# Mutating a nanobody against a bacterial multi-ubiquitin domain-containing protein

The target is a multi-ubiquitin domain-containing protein from bacteria, possibly a single domain of it.

Target sequence: MKQHNDDKCKPNQNVKVLLNGDKVKIKSGTYIVSDLKASLGTPSDYELEIVKDGELIPLSDNDEITICGKEVFISHVKCGGSS

Starting nanobody, numbered sequentially rather than by an antibody scheme: EVQLVESGGGLVQAGGSLRLSCAASGSTKNRIFTRWYRQAPGKQRELVASITLGYRTDYVDSVKGRFTISRDNAENTLYLQMNSLKPEDTAVYYCWDIDYKDFDLQYWGQGTQVTVSS

Predicted starting complex, target first:
């Protein structure tokens, strides 16, 4: 995505996303992924992936992501050893 | 619209095995979250197993080590291999899917009866 000029959606709106098949309400806006995990209610030591175009894309804790609603996430315990 | 059809249920003695199938038709190319549930008579429907697009699986504790969920994306089919069956596994088994684009749309199959005799 382009930098801060990604104006696809208005920030600070109540939106819905899926986490592991369950609906979660969160605020729209730009998140550091570690903060996004807290907002989704998934443990900080889980891996978080986003579904884009039928593919799973891992999200690193230090990445930024903009949430606009209807994003689909999968979280799971990490297997084997990177932090 | 998605239609889900379960098959493979039946009567089996304790210790036996069954393989359930759930065929999906319609606009199902983006089956991201798929699950098996079961409902015994007079009880609430309970989650048994789940599998994601990335093939991550999860199981209720009572079936871990005995049941294996899998998916075949080419055949658009979800499976549940059930081994070491016990009478308490007796239930109607349902597959479940959720629409990737419209989270209010959930799809259930008709169910397949599994009966485990002692």
């Amino acid at each position: 995505m382009k930098q801060h000029n990604d104006d696809k959606c208005k920030p600070n709106q109540n939106v819905k996303v899926l986490l592991n098949g369950d609906k979660v309400k969160i605020k729209s806006g730009t998140y550091i992924v570690s903060d996004l995990k807290a907002s989704l209610g998934t443990p900080s030591d889980y891996e978080l992936e986003i579904v884009k175009d039928g593919e799973l894309i891992p999200l690193s804790d230090n990445d930024e992501i903009t949430i606009c609603g209807k994003e689909v996430f999968i979280s799971h315990v990490k297997c084997g050893g990177s932090s | 619209e998605v239609q889900l059809v379960e098959s493979g249920g039946g009567l089996v003695q304790a210790g036996g095995s069954l393989r359930l199938s759930c065929a999906a038709s319609g606009s199902t190319k983006n089956r991201i979250f798929t699950r098996w549930y079961r409902q015994a008579p007079g009880k609430q429907r309970e989650l048994v197993a789940s599998i994601t697009l990335g093939y991550r699986t999860d199981y209720v504790d009572s079936v871990k080590g005995r049941f294996t969920i899998s998916r075949d994306n080419a055949e658009n089919t979800l499976y549940l291999q059930m081994n070491s069956l016990k009478p308490e596994d007796t239930a109607v088994y349902y597959c479940w899917d959720i629409d990737y684009k419209d989270f209010d749309l959930q799809y259930w199959g008709q169910g397949t009866q599994v009966t485990v005799s002692s």

Every structure and every statement about binding here comes from computation, and none from measurement.

## Step 1: Thr52 to Ser

This CDR2 mutation is predicted to stabilize the complex. Thr52 rests against target Ile74, whereas serine, a methyl group smaller, only grazes it. Meanwhile, binder Leu53 gains contact with target Val51, and binder Arg56 forms a salt bridge with target Glu49. The smaller side chain may let the loop settle closer. The variant becomes the parent sequence.

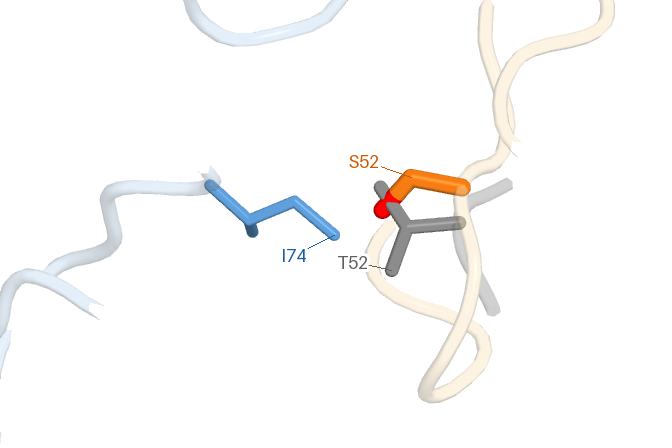
Thr52 to Ser beside target Ile74, with the old side chain gray, the new one orange and target residues blue. In every panel, a dashed line is a polar contact in that particular model; the text goes by what most predictions agree on, which may be fewer bonds.

## Step 2: Phe33 to Leu, Ser52 to Pro

Predicted binding is much weaker with this pair, and the model cannot place the nanobody reliably. In the parent, Phe33 of CDR1 covers target Leu18, Asn20, Gly21, Val72 and Ile74. Leucine offers less surface to that patch, and proline constrains the CDR2 backbone. Either could be responsible, and neither is kept.

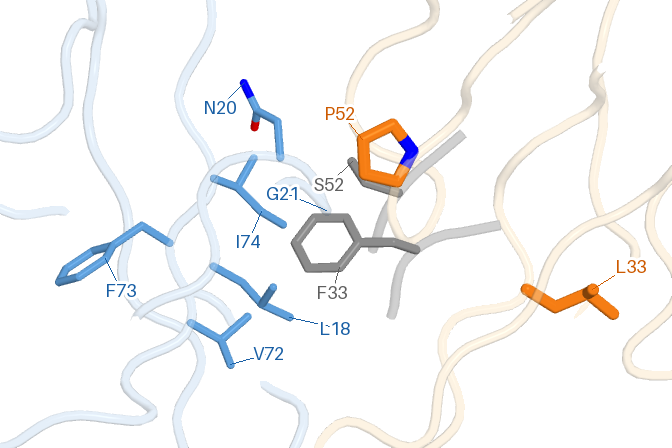
Phe33 to Leu and Ser52 to Pro, overlaid on the parent pose near target Leu18, Val72 and Ile74.

## Step 3: Phe33 to Tyr

By the model, this variant is less likely to bind, and its position on the target becomes uncertain. Tyrosine adds only a hydroxyl, which suggests that the largely nonpolar patch under the ring lacks room or a hydrogen-bonding partner for it. Phe33 stays.

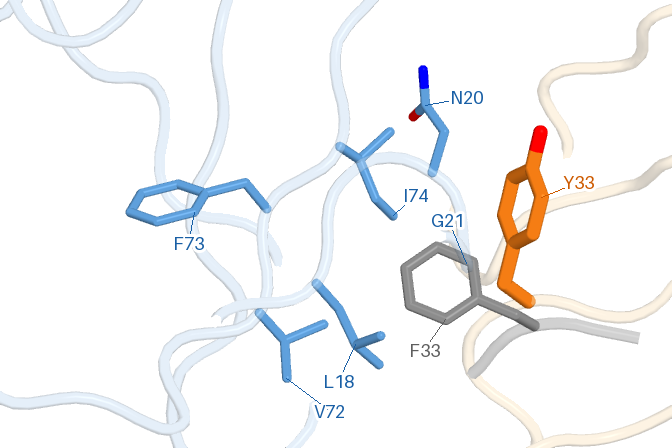
Phe33 to Tyr near target Leu18, Asn20, Gly21, Val72 and Ile74.

## Step 4: Ser52 to Asn, Ile98 to Leu, Tyr100 to Thr, Gln106 to Leu

Together these are predicted to be deleterious, and no dependable pose emerges. In the parent's CDR3, Ile98 touches target Leu18, Tyr100 lies against target Val72, and Gln106 brushes target Lys23. Threonine may be too short to reach Val72, or asparagine too bulky beside target Ile74. The effects cannot be separated, and all four are dropped.

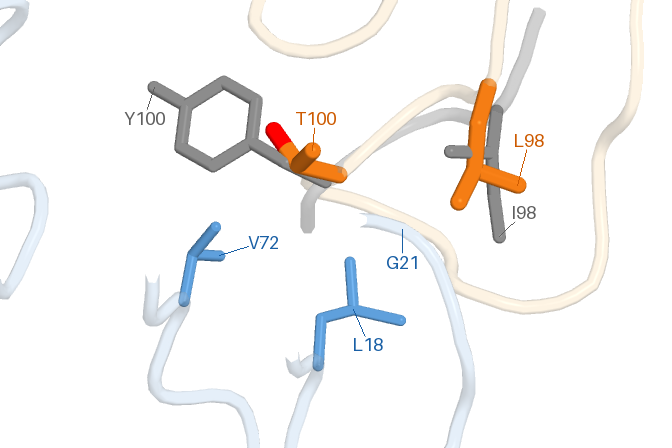
Ile98 to Leu and Tyr100 to Thr near target Leu18, Gly21 and Val72.

## Step 5: Ile32 to Glu, Arg56 to Ala

The pair is predicted to destabilize the complex. Ile32 sits against target Val51 and Val72, while Arg56 pairs with target Glu49 and both leans on and hydrogen-bonds to target His76. Neither replacement keeps a consistent contact. Glutamate is a poor partner for valines, and alanine has little reach, so both may contribute. The parent is unchanged.

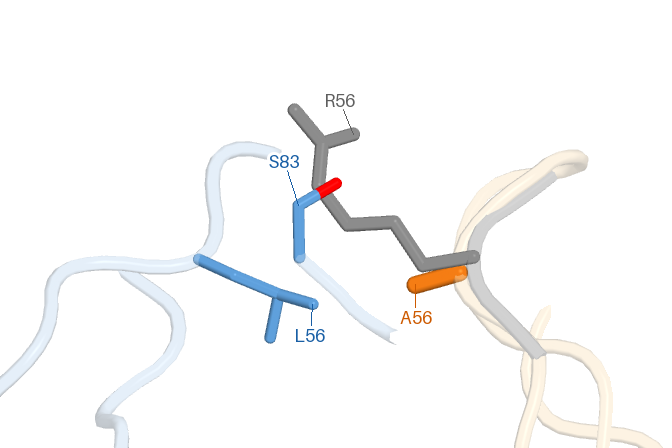
Arg56 to Ala near target Leu56 and Ser83, with the old binder overlaid on the new pose.

## Step 6: Phe33 to His, Leu53 to Ile, Trp96 to Val, Ile98 to Tyr

The model finds this variant far less likely to bind and gives it no clear placement. Histidine makes the ring at 33 polar, and isoleucine reshapes the side chain that meets target Val51, Gly54, Glu55 and Leu56. Valine removes a ring that skims target Gly21, and tyrosine adds bulk beside target Leu18. Any of these might spoil the fit, and none is retained.

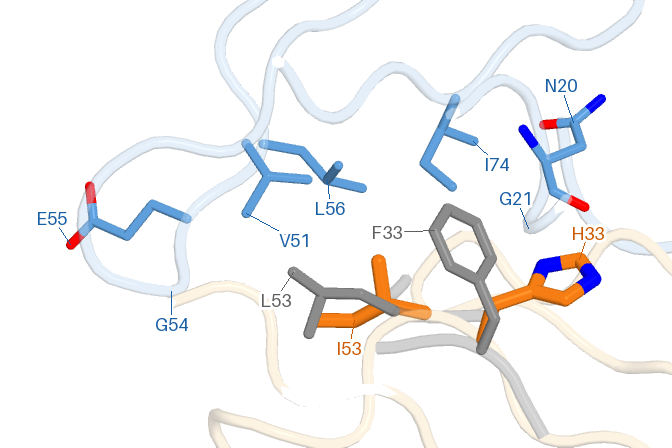
Phe33 to His and Leu53 to Ile near target Asn20, Val51, Leu56 and Ile74.

## Step 7: Ser52 to Arg, Leu53 to Ile

Predicted binding drops sharply, leaving the pose unresolved. Arginine brings length and charge to a spot where serine just reaches target Ile74. Isoleucine branches nearer the backbone than leucine and may fit less well against target Val51 and Leu56. Both are discarded.

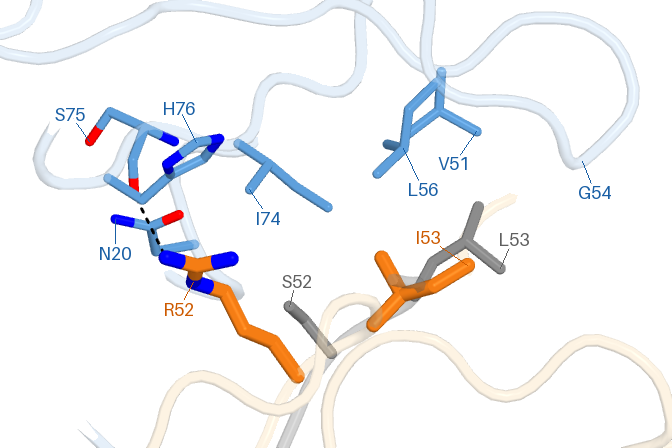
Ser52 to Arg and Leu53 to Ile near target Val51, Leu56, Ile74 and His76.

## Step 8: Leu53 to His, Arg56 to Gln, Tyr100 to Phe, Phe103 to Pro

This set is predicted to be strongly deleterious, with no trustworthy docking. The parent's Phe103 spans target Lys16, Val17, Leu18, Lys23, Lys70 and Val72, an area proline could hardly cover. That is a plausible cause, but CDR2 also loses a hydrophobic side chain and a charge, and position 100 loses its hydroxyl. The parent stands.

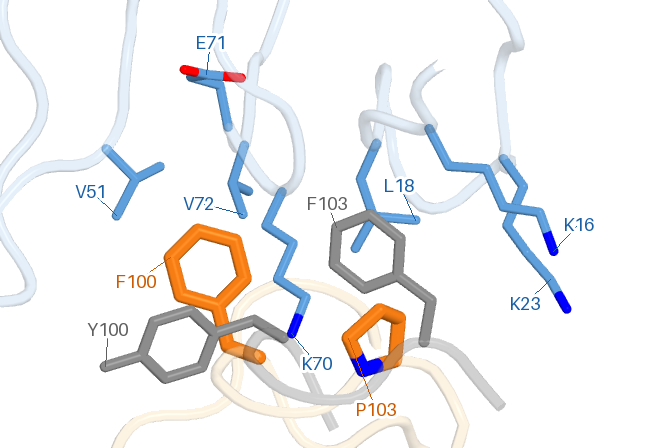
Phe103 to Pro and Tyr100 to Phe, overlaid on the parent pose near target Lys16, Leu18, Lys23 and Val72.

## Step 9: Gly54 to Thr

With this mutation predicted binding is weaker, and the model loses confidence in the pose. Binder Gly54 makes only glancing contact with target Leu56. Threonine may crowd that residue, or CDR2 may need a backbone turn that glycine adopts more easily. Glycine stays.

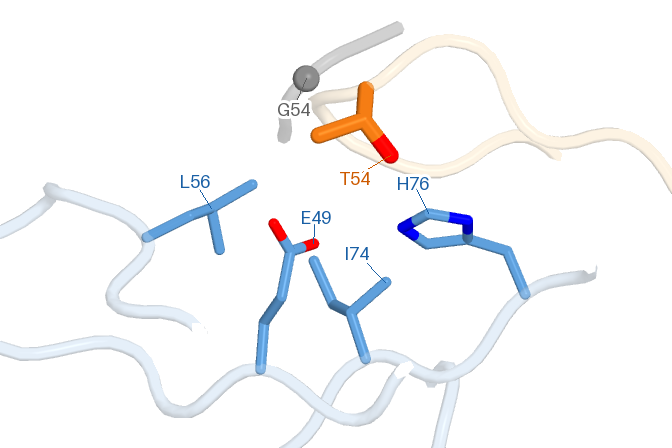
Gly54 to Thr near target Glu49, Leu56, Ile74 and His76.

## Step 10: Arg35 to Asn, Tyr100 to Leu, Phe103 to Gly, Asp104 to Tyr

These mutations are predicted to destabilize the complex severely, and no convincing arrangement remains. In the parent, Arg35 forms a salt bridge with target Asp22 and hydrogen-bonds to the backbone of target Asn20 and Gly21, while Asp104 pairs with target Lys23. Losing both charges along with the rings at 100 and 103 probably removes too much of the interface. None is carried forward.

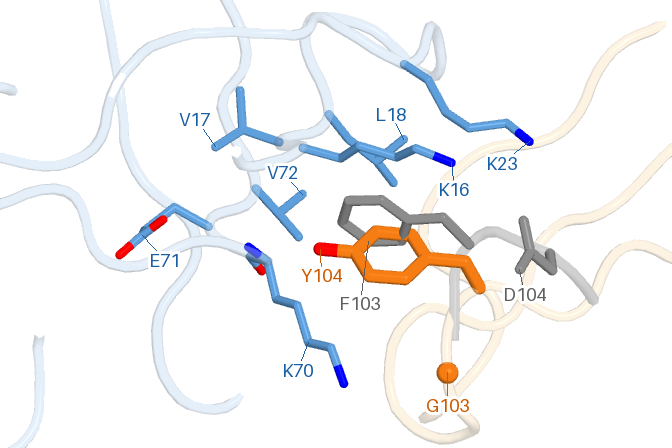
Phe103 to Gly and Asp104 to Tyr, overlaid on the parent pose near target Lys16, Leu18 and Lys23.

## Step 11: Leu53 to Glu, Arg56 to Lys, Ile98 to Ser, Tyr100 to Gly

This variant is much less likely to bind, by the model, which cannot settle on a pose. Serine and glycine strip hydrophobic cover from target Leu18 and Val72. Glutamate puts a negative charge near target Glu55, and lysine keeps arginine's charge but not its flat hydrogen-bonding group. With no single cause identifiable, the set is dropped.

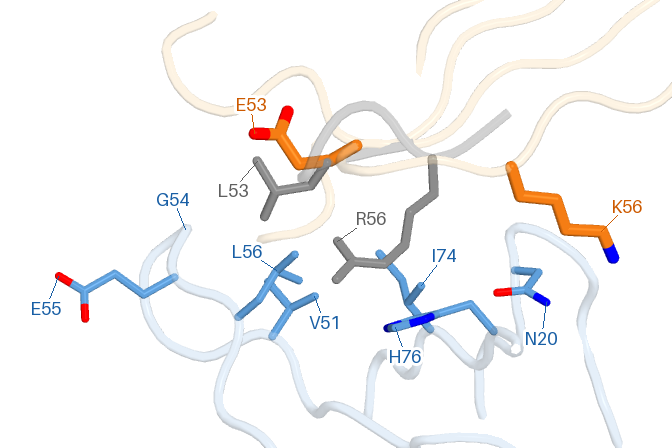
Leu53 to Glu and Arg56 to Lys near target Val51, Glu55, Leu56 and His76.

## Step 12: Tyr100 to Met, Phe103 to Trp

This CDR3 pair is predicted to be beneficial. Met100 keeps tyrosine's contact with target Val72 and also reaches target Leu18. Trp103 gives up Val72 but still lies against target Lys16, Val17, Leu18, Lys23 and Lys70. Elsewhere, binder Ser52 and Arg56 gain contact with target Ile74, while Arg35 loses its hydrogen bond to target Gly21.

Flexible methionine may mold to the hydrophobic patch, and the broad tryptophan ring should suit the nonpolar stems of the lysines. Neither can take the credit alone, and both enter the parent sequence.

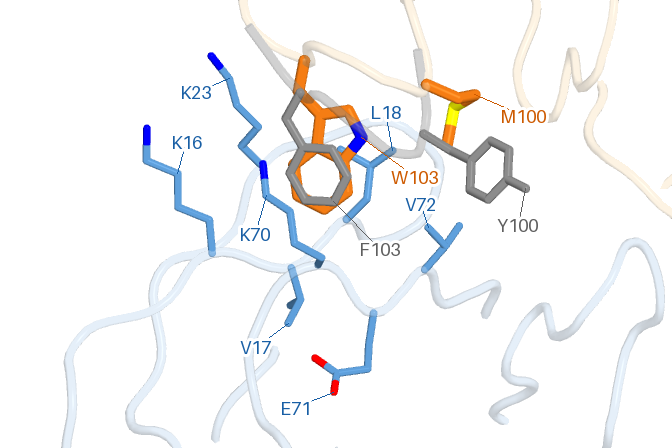
Tyr100 to Met and Phe103 to Trp near target Lys16, Leu18, Lys23, Lys70 and Val72.

## Step 13: Phe33 to Tyr, Arg35 to Val, Arg56 to Gln, Trp103 to Tyr

Predicted binding is far weaker, and the placement is again unreliable. Tyr33 was already unfavorable alone. Here the arginines that pair with target Asp22 and Glu49 also disappear, and a smaller ring faces the target lysines, so several losses may add up. The parent is kept.

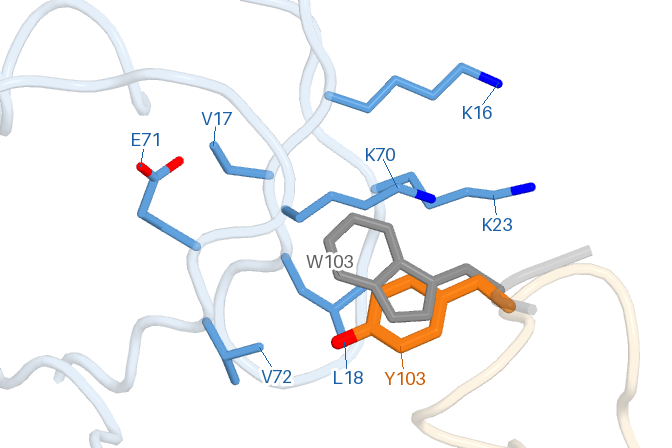
Trp103 to Tyr, overlaid on the parent pose near target Lys16, Leu18, Lys23 and Lys70.

## Step 14: Gln106 to Glu

This mutation is predicted to be roughly neutral. Gln106 has no lasting contact in the current parent, and glutamate only brushes target Lys23, perhaps too loosely for the opposite charges to matter. The backbone of binder Trp103 gains a hydrogen bond to Lys23, with no apparent benefit. The parent does not change.

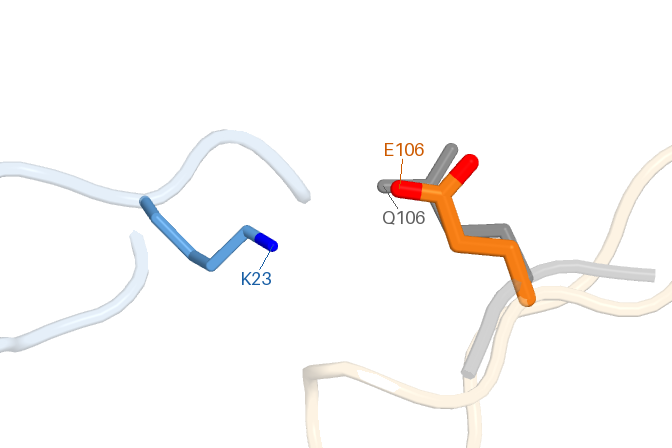
Gln106 to Glu beside target Lys23.

## Step 15: Arg35 to Phe, Arg56 to Lys

The pair is predicted to destabilize the complex greatly, and the nanobody docks differently. Phe35 lies against target Ile74, in place of arginine's bonds to target Asp22 and the Asn20 backbone. Lys56 holds none of arginine's contacts with target Glu49, Ile74 or His76. The shift suggests that Arg35 helps orient the binder, though this step does not isolate it. Both are rejected.

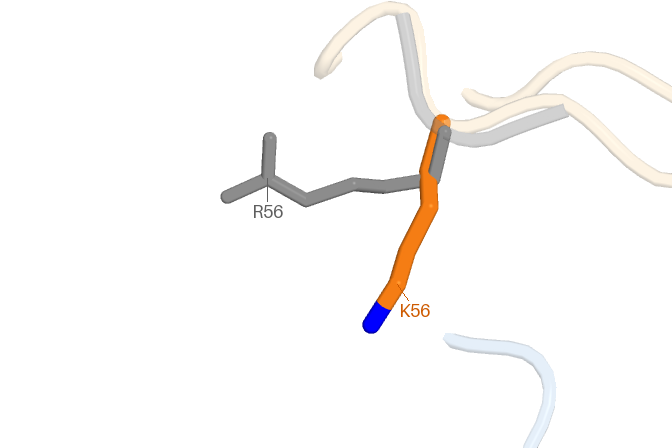
Arg56 to Lys, with the old binder overlaid on the new pose and no target residue close enough to be drawn.

## Step 16: Arg56 to Ile, Asp99 to Asn, Asp102 to Asn, Gln106 to Glu

By the model, this variant is more likely to bind. Ile56 stays against target His76 but gives up the hydrogen bond to it, the salt bridge to target Glu49 and the contact with target Ile74. Binder Leu53 firms up against target Glu55, while Ser52 slips from Ile74. Positions 99, 102 and 106 make no consistent contact before or after, so the contacts do not explain the gain. All four mutations are carried forward.

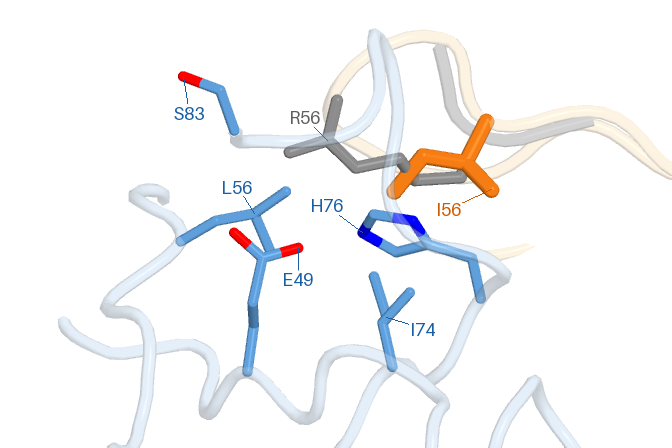
Arg56 to Ile near target Glu49, Leu56, Ile74 and His76.

## The final design

The step 16 variant is the best overall, carrying Ser52, Ile56, Asn99, Met100, Asn102, Trp103 and Glu106. Its predicted binding is much stronger than the starting nanobody's, although the modelled interface is only moderately confident.

Final sequence: EVQLVESGGGLVQAGGSLRLSCAASGSTKNRIFTRWYRQAPGKQRELVASISLGYITDYVDSVKGRFTISRDNAENTLYLQMNSLKPEDTAVYYCWDINMKNWDLEYWGQGTQVTVSS

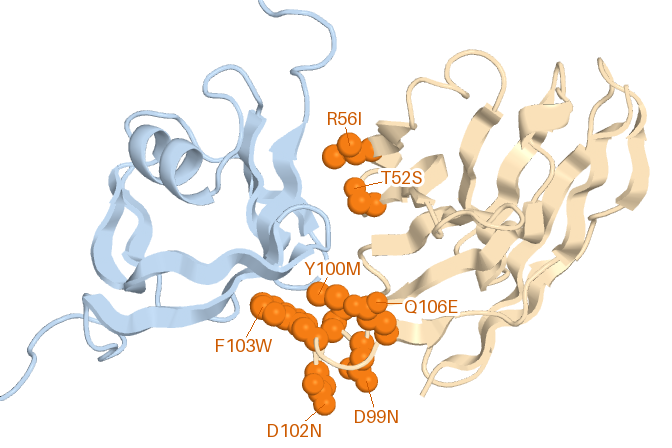
The final complex, with the target pale blue, the binder pale orange and side chains that differ from the start as orange spheres.

## What this target wants from a binder

The predictions favor hydrophobic cover for the target's strand surface around Leu18, Val51, Val72 and Ile74. On the binder, that means phenylalanine at 33, aliphatic side chains at 32 and 53, and methionine at 100 paired with tryptophan at 103, whose ring meets the target lysines. Binder Arg35 and Asp104 supply the salt bridges that persist, to target Asp22 and Lys23.

In CDR2, the predictions favor small residues, serine at 52 and glycine at 54. Position 56 can do without its charge, at least in the final combination, where isoleucine maintains contact with target His76.

The clearest things to avoid are tyrosine at 33 and threonine at 54, each predicted to be deleterious alone. Combinations that put charge on the hydrophobic contacts, shrink the ring at 103 or replace Arg35 also fare poorly in the model, though the share of each mutation is unknown.